# Fitting a minibinder to a NUDIX domain surface

How does a small protein cover exposed tryptophans and leucines while also satisfying the amides and the arginine that lie among them? Nonpolar groups gain from burial, but polar groups pay for leaving water unless they find a partner. This is the problem posed by a site on a NUDIX domain-containing protein from Pseudonocardiaceae.

Target sequence: MTEFAREQVPPAVLSEQSRDPRLQYVVGAVILDGKGRAYIQQRSWHVRHFPGCWDIVGGHVEPGETLHQALAREVEEETGWDLTRVHRAVSHFDWCGNDGITRREIDVVAEAAGDLSRPVLERDKFINWAWADENTLRRLARLGTSEESVMIRMCLNVIATANKQ

Starting minibinder, 65 residues: MDEEVKKILDGMDHSELKEAFKFLMKVAAKFVKENPDNPLDDDDYFELQEALVYLYRKLKEIERR

All structures here are computed, and every statement about binding is a prediction drawn from a modelled interface, not a measurement. Each candidate is made from the best design so far, the incumbent, and compared with it.

## The binder's loop and helix 3

Problem: Does N38->A, in the loop between binder helices 2 and 3, hurt or help binding?

Solution: It is predicted to hurt. Binder N38 hydrogen-bonds to the backbone of target W131. Alanine's side chain cannot do this, which may explain the loss, though the candidate has no reliable placement on the target to confirm it.

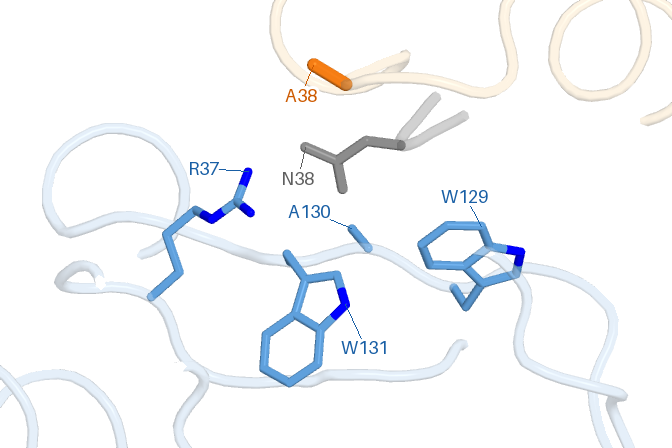
N38->A beside target W129, A130 and W131, with the old side chain gray, the new one orange and target residues blue. Here and below, any dashes link polar atoms that lie close in one sampled model; the description keeps to bonds found in a majority of the models.

Problem: Is binding gained or reduced with F46->L, in helix 3?

Solution: Reduced, by prediction. Binder F46 lies against target R139 and L140, while leucine keeps only R139. The smaller side chain seems to cover less of this target helix.

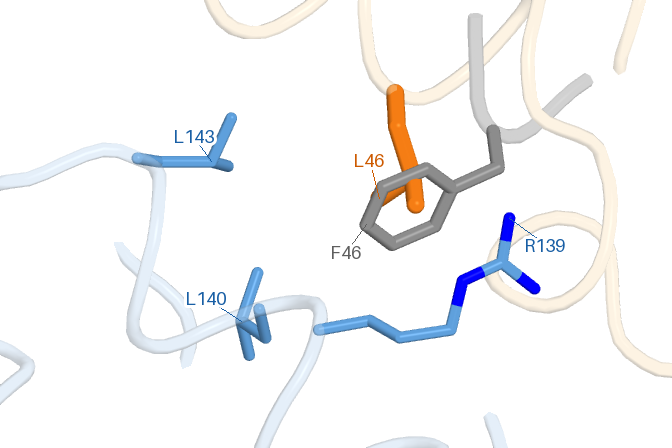
F46->L with target R139, L140 and L143.

Problem: Would the binder hold on more firmly with N38->Y?

Solution: No, its predicted hold is far weaker. The amide that bonds to the backbone of target W131 is gone, and no trustworthy pose emerges. Since both a small and a large replacement lose, asparagine's particular geometry probably matters.

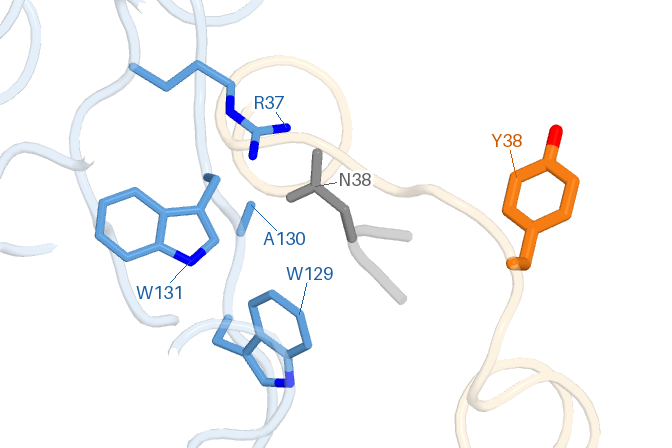
N38->Y laid onto the incumbent's pose, near target R37, W129, A130 and W131.

Problem: What is your best estimate: does D37->K/Y56->D/R57->T strengthen, weaken or preserve binding?

Solution: It weakens it, by the computed estimate. Binder Y56 rests on target W45 and P51, whereas aspartate reaches only W45. Binder position 57 loses its hydrogen bonds to the backbone of target L143 and G144, and position 37 its faint touch on target W129. Elsewhere, binder Y45 switches its hydrogen bond from target N128 to Q42, and binder L40 leaves target A130. No single mutation can be blamed.

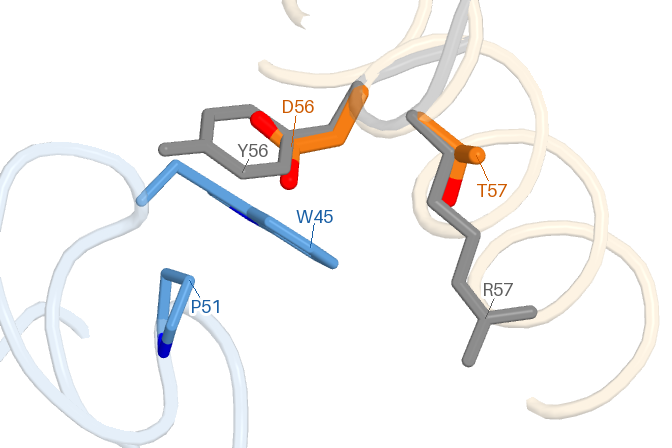
Y56->D/R57->T with target W45 and P51, the old binder laid onto the new pose.

Problem: Does L52->A, in helix 3, tend to improve or spoil binding?

Solution: It tends to spoil predicted binding. Both side chains contact target W45, so no lost partner explains the result. A methyl group presumably buries less of the indole ring than leucine does.

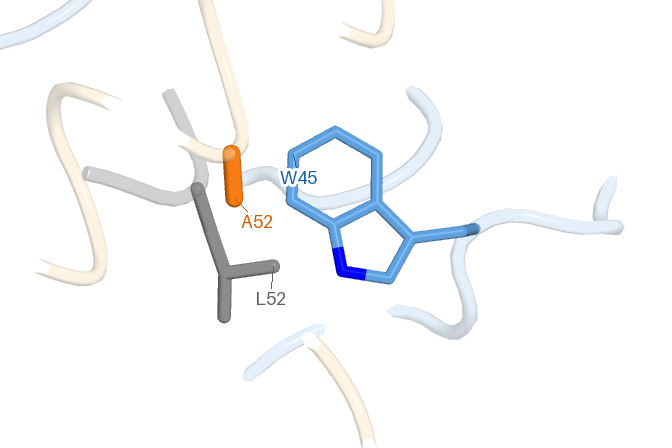
L52->A with target W45.

Problem: Does P39->T/F46->M/Y56->H strengthen the binder's hold?

Solution: Yes, modelled binding is stronger, and this candidate becomes the incumbent. Binder P39 only grazes target N128 and W129, but threonine hydrogen-bonds to N128. Binder M46 keeps target R139 while giving up L140, and binder H56 sits on target W45 and P51 as tyrosine does. The new hydrogen bond is a plausible cause, but the mutations arrive together and are carried forward together.

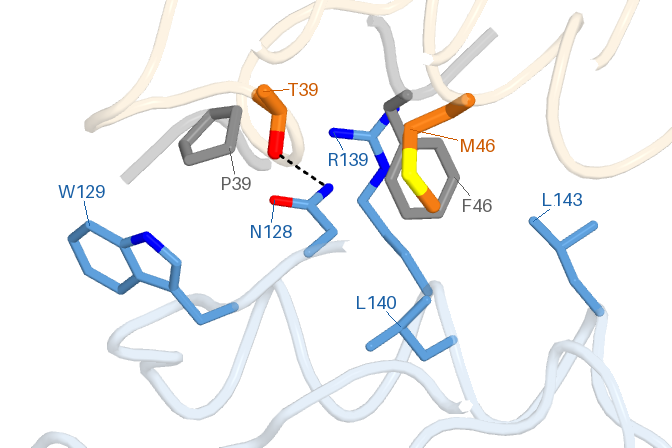
F46->M/P39->T with target N128, W129, R139, L140 and L143.

## Around target N128 and R139

Problem: Does V32->I, in helix 2, help or hurt?

Solution: It hurts predicted binding. Valine and isoleucine both lean on target N128, so the contacts leave the difference unexplained.

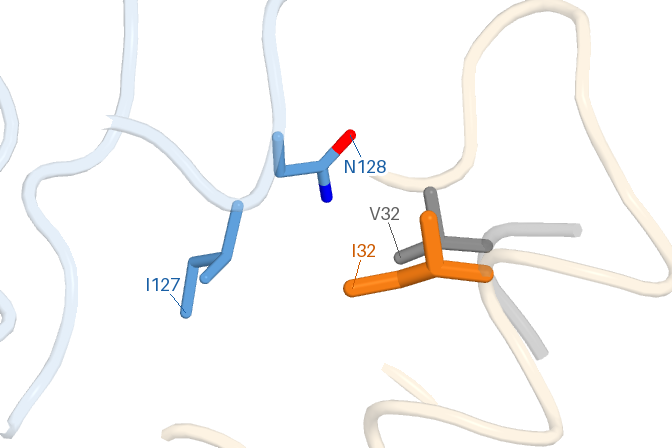
V32->I with target I127 and N128.

Problem: Is binding gained or reduced with V32->H/L40->M/M46->I?

Solution: Greatly reduced, in the model. In the incumbent, binder V32 meets target N128, binder L40 nestles among target W54, A130 and T136, and binder M46 meets target R139. The candidate cannot be placed with confidence. Reshaping these side chains together may disrupt the fit, but their effects cannot be separated.

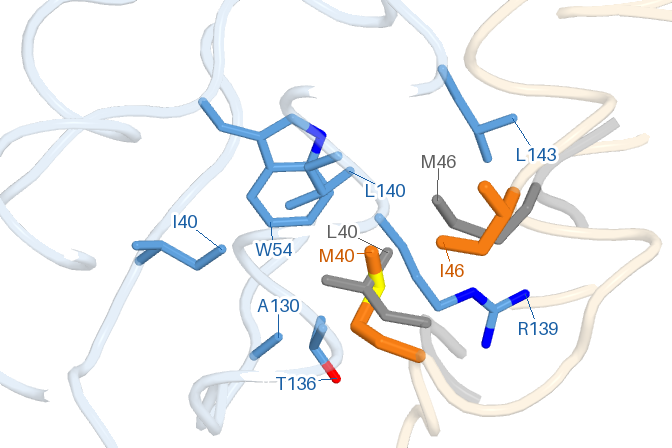
L40->M/M46->I with target W54, A130, T136, R139, L140 and L143.

Problem: Would a binder carrying P36->V/M46->Y/H56->I hold on more firmly?

Solution: No, it is expected to hold far less firmly. Before the change, binder P36 brushes target W129, binder M46 lies along target R139, and binder H56 covers target W45 and P51. Afterward the pose is uncertain. Altered loop shape, added bulk at 46 and the loss of a flat ring at 56 are all possible causes.

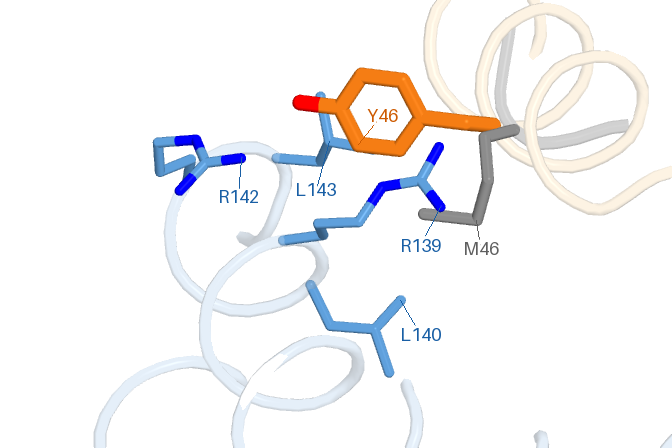
M46->Y laid onto the incumbent's pose, with target R139, L140, R142 and L143.

Problem: Would you estimate that Y45->K, in helix 3, strengthens, weakens or preserves binding?

Solution: It weakens predicted binding sharply. Binder Y45 hydrogen-bonds to target N128, and the lysine candidate finds no convincing arrangement. Lysine can also donate hydrogen bonds, so tyrosine's advantage may be a rigid ring that positions a neutral hydroxyl without burying a charge.

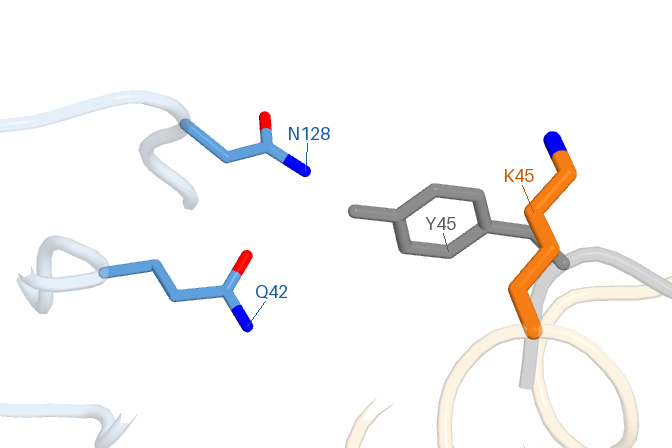
Y45->K with target Q42 and N128.

## The loop against the target's strands

Problem: Does D37->G tend to improve or spoil binding?

Solution: It improves computed binding greatly, and G37 joins T39, M46 and H56 in the incumbent. Binder D37 only skims target S117 and W129, and glycine is just as lightly engaged with target W129 and A130. Farther away, binder M46 gains packing against target L143. The local contacts do not explain so large a gain. Glycine may let the loop relax, or removing the carboxylate may spare the cost of partly burying a charge.

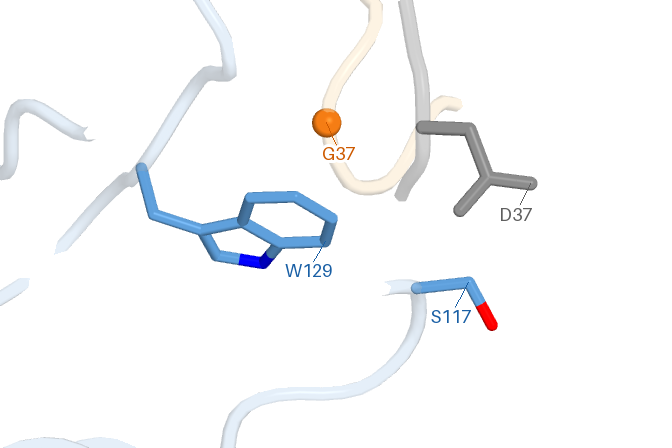
D37->G with target S117 and W129.

Problem: Does L40->W strengthen the loop's hold on the target?

Solution: No, predicted binding gets much weaker. Binder L40 fits against target W54, A130 and T136, and its backbone hydrogen-bonds to target R139. Tryptophan retains A130 and T136 but loses both W54 and that bond. The indole is probably too large to settle where leucine does.

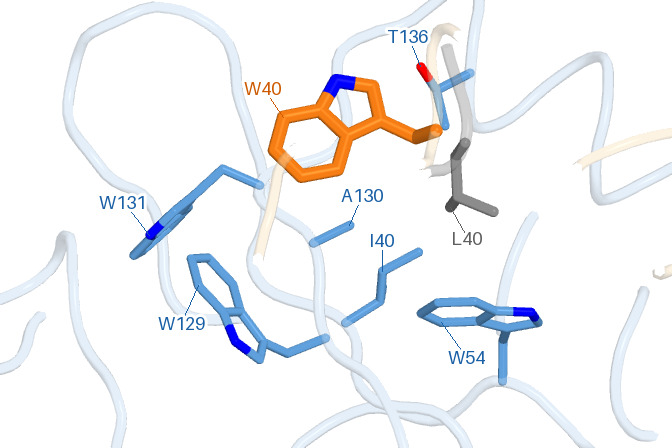
L40->W with target I40, W54, A130 and T136.

## Target W45 and the neighbouring surface

Problem: Does V53->E, in helix 3, hurt or help binding?

Solution: It is predicted to hurt badly. Binder V53 makes only glancing contact with target W45, yet with glutamate there is no dependable pose. So slight a contact hardly explains the loss. Placing a charge beside a nonpolar patch may be the larger cost.

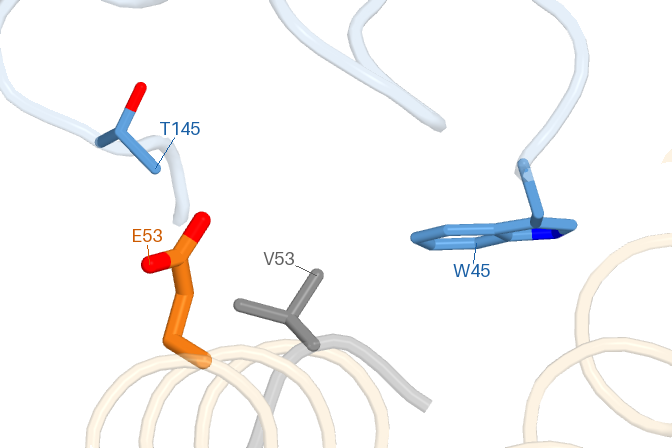
V53->E with target W45 and T145.

Problem: Is binding gained or reduced with G37->L/T39->L/L52->V?

Solution: Much reduced, by prediction. These mutations replace the binder's glycine near target W129 and A130, remove the threonine that bonds to target N128, and shorten the leucine on target W45. Each could plausibly cost something, but the candidate's placement is too uncertain to show which does.

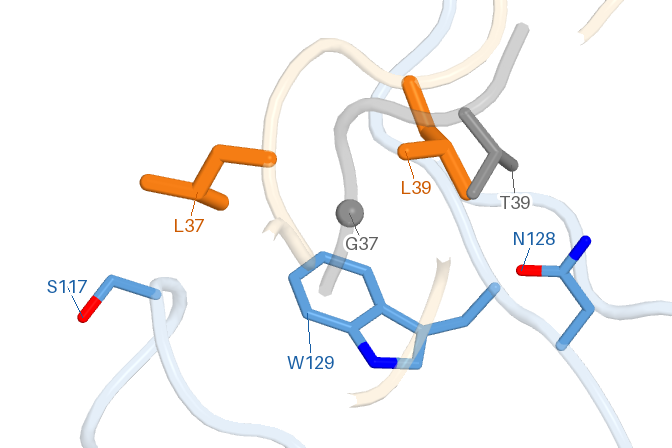
G37->L/T39->L with target S117, N128 and W129.

Problem: With Y45->L/L52->F/V53->D, would the binder grip more firmly?

Solution: No, the modelled grip is far weaker, and no clear pose results. Binder position 45 loses the tyrosine that bonds to target N128. Beside target W45, binder L52 grows into a ring and the lightly touching V53 becomes an acid. This echoes the losses with Y45->K and V53->E, but says little about phenylalanine at 52 alone.

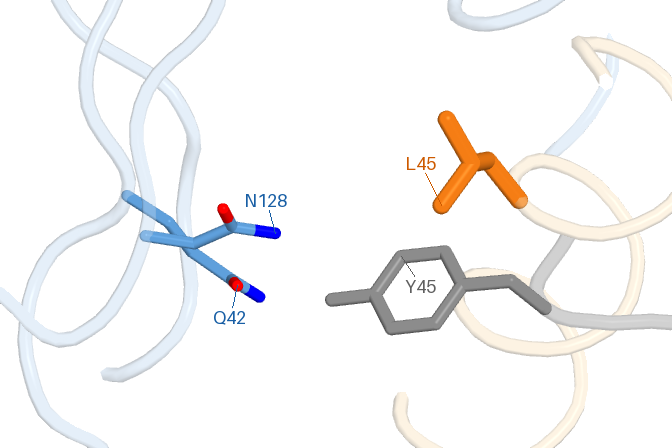
Y45->L laid onto the incumbent's pose, with target Q42 and N128.

Problem: By your estimate, does F21->Y, in helix 2, strengthen, weaken or preserve binding?

Solution: It weakens it greatly, by the computed estimate. Like phenylalanine, binder Y21 lies against target W45, and it adds a hydrogen bond to that residue's backbone. Binder Q49 also gains a bond to target W54, and binder V53 closes in on W45. However, binder M46 and E50 both lose target L143, and binder H56 loses target W45. Accommodating the hydroxyl seems to shift the binder, trading away packing that is worth more than the new bonds.

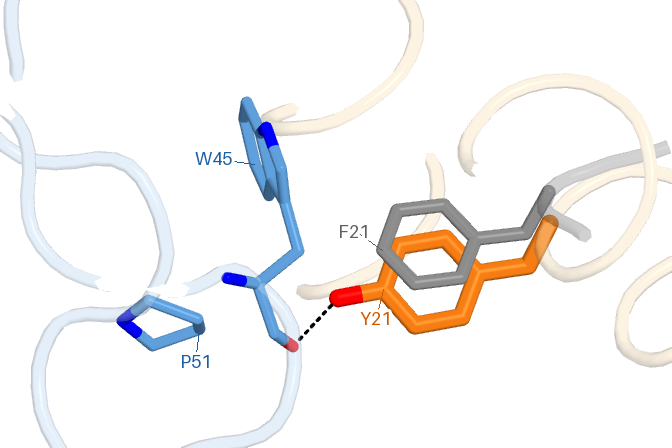
F21->Y with target W45 and P51.

## The whole interface

The best design carries D37->G/P39->T/F46->M/Y56->H. It is predicted to bind far better than the start, and its interface is modelled with confidence.

Final sequence: MDEEVKKILDGMDHSELKEAFKFLMKVAAKFVKENPGNTLDDDDYMELQEALVYLHRKLKEIERR

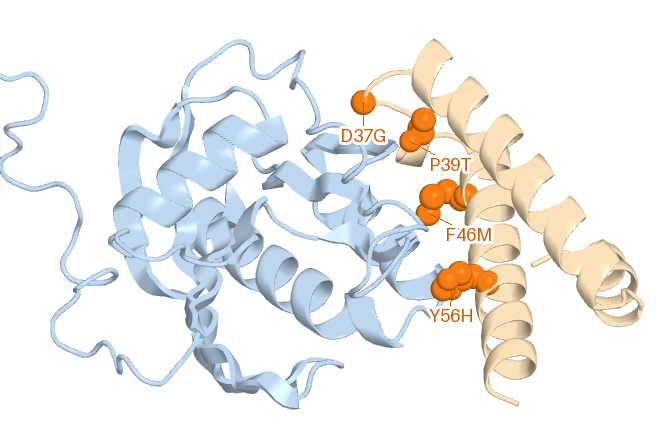
The final complex, with the target pale blue, the binder pale orange and the side chains that differ from the start as orange spheres.

What does this target want? Around its W45, the predictions favor a largely nonpolar cover made of binder F21, M25, L52 and H56, with the ring at 56 also reaching target P51. Along the target's helix, binder M46 lies on R139, L140 and L143 in the final model, while binder D43 forms a salt bridge with target R139 and binder E50 rests on target L143.

The target's amides get hydrogen-bonding partners: binder T39 and Y45 for N128, and binder Q49 for Q42. Binder M25, D43, Q49 and E50 are never mutated, so their value is inferred from contacts alone, and T39, M46 and H56 are favored only as a set. In the binder's loop, the predictions favor glycine at 37, asparagine at 38 and leucine at 40, with valine nearby at 32.

They disfavor an acid at binder position 53, lysine at 45, a very large side chain at 40, and trimming 52 to alanine. They also favor phenylalanine over tyrosine at 21, where an extra hydrogen bond comes with lost packing elsewhere.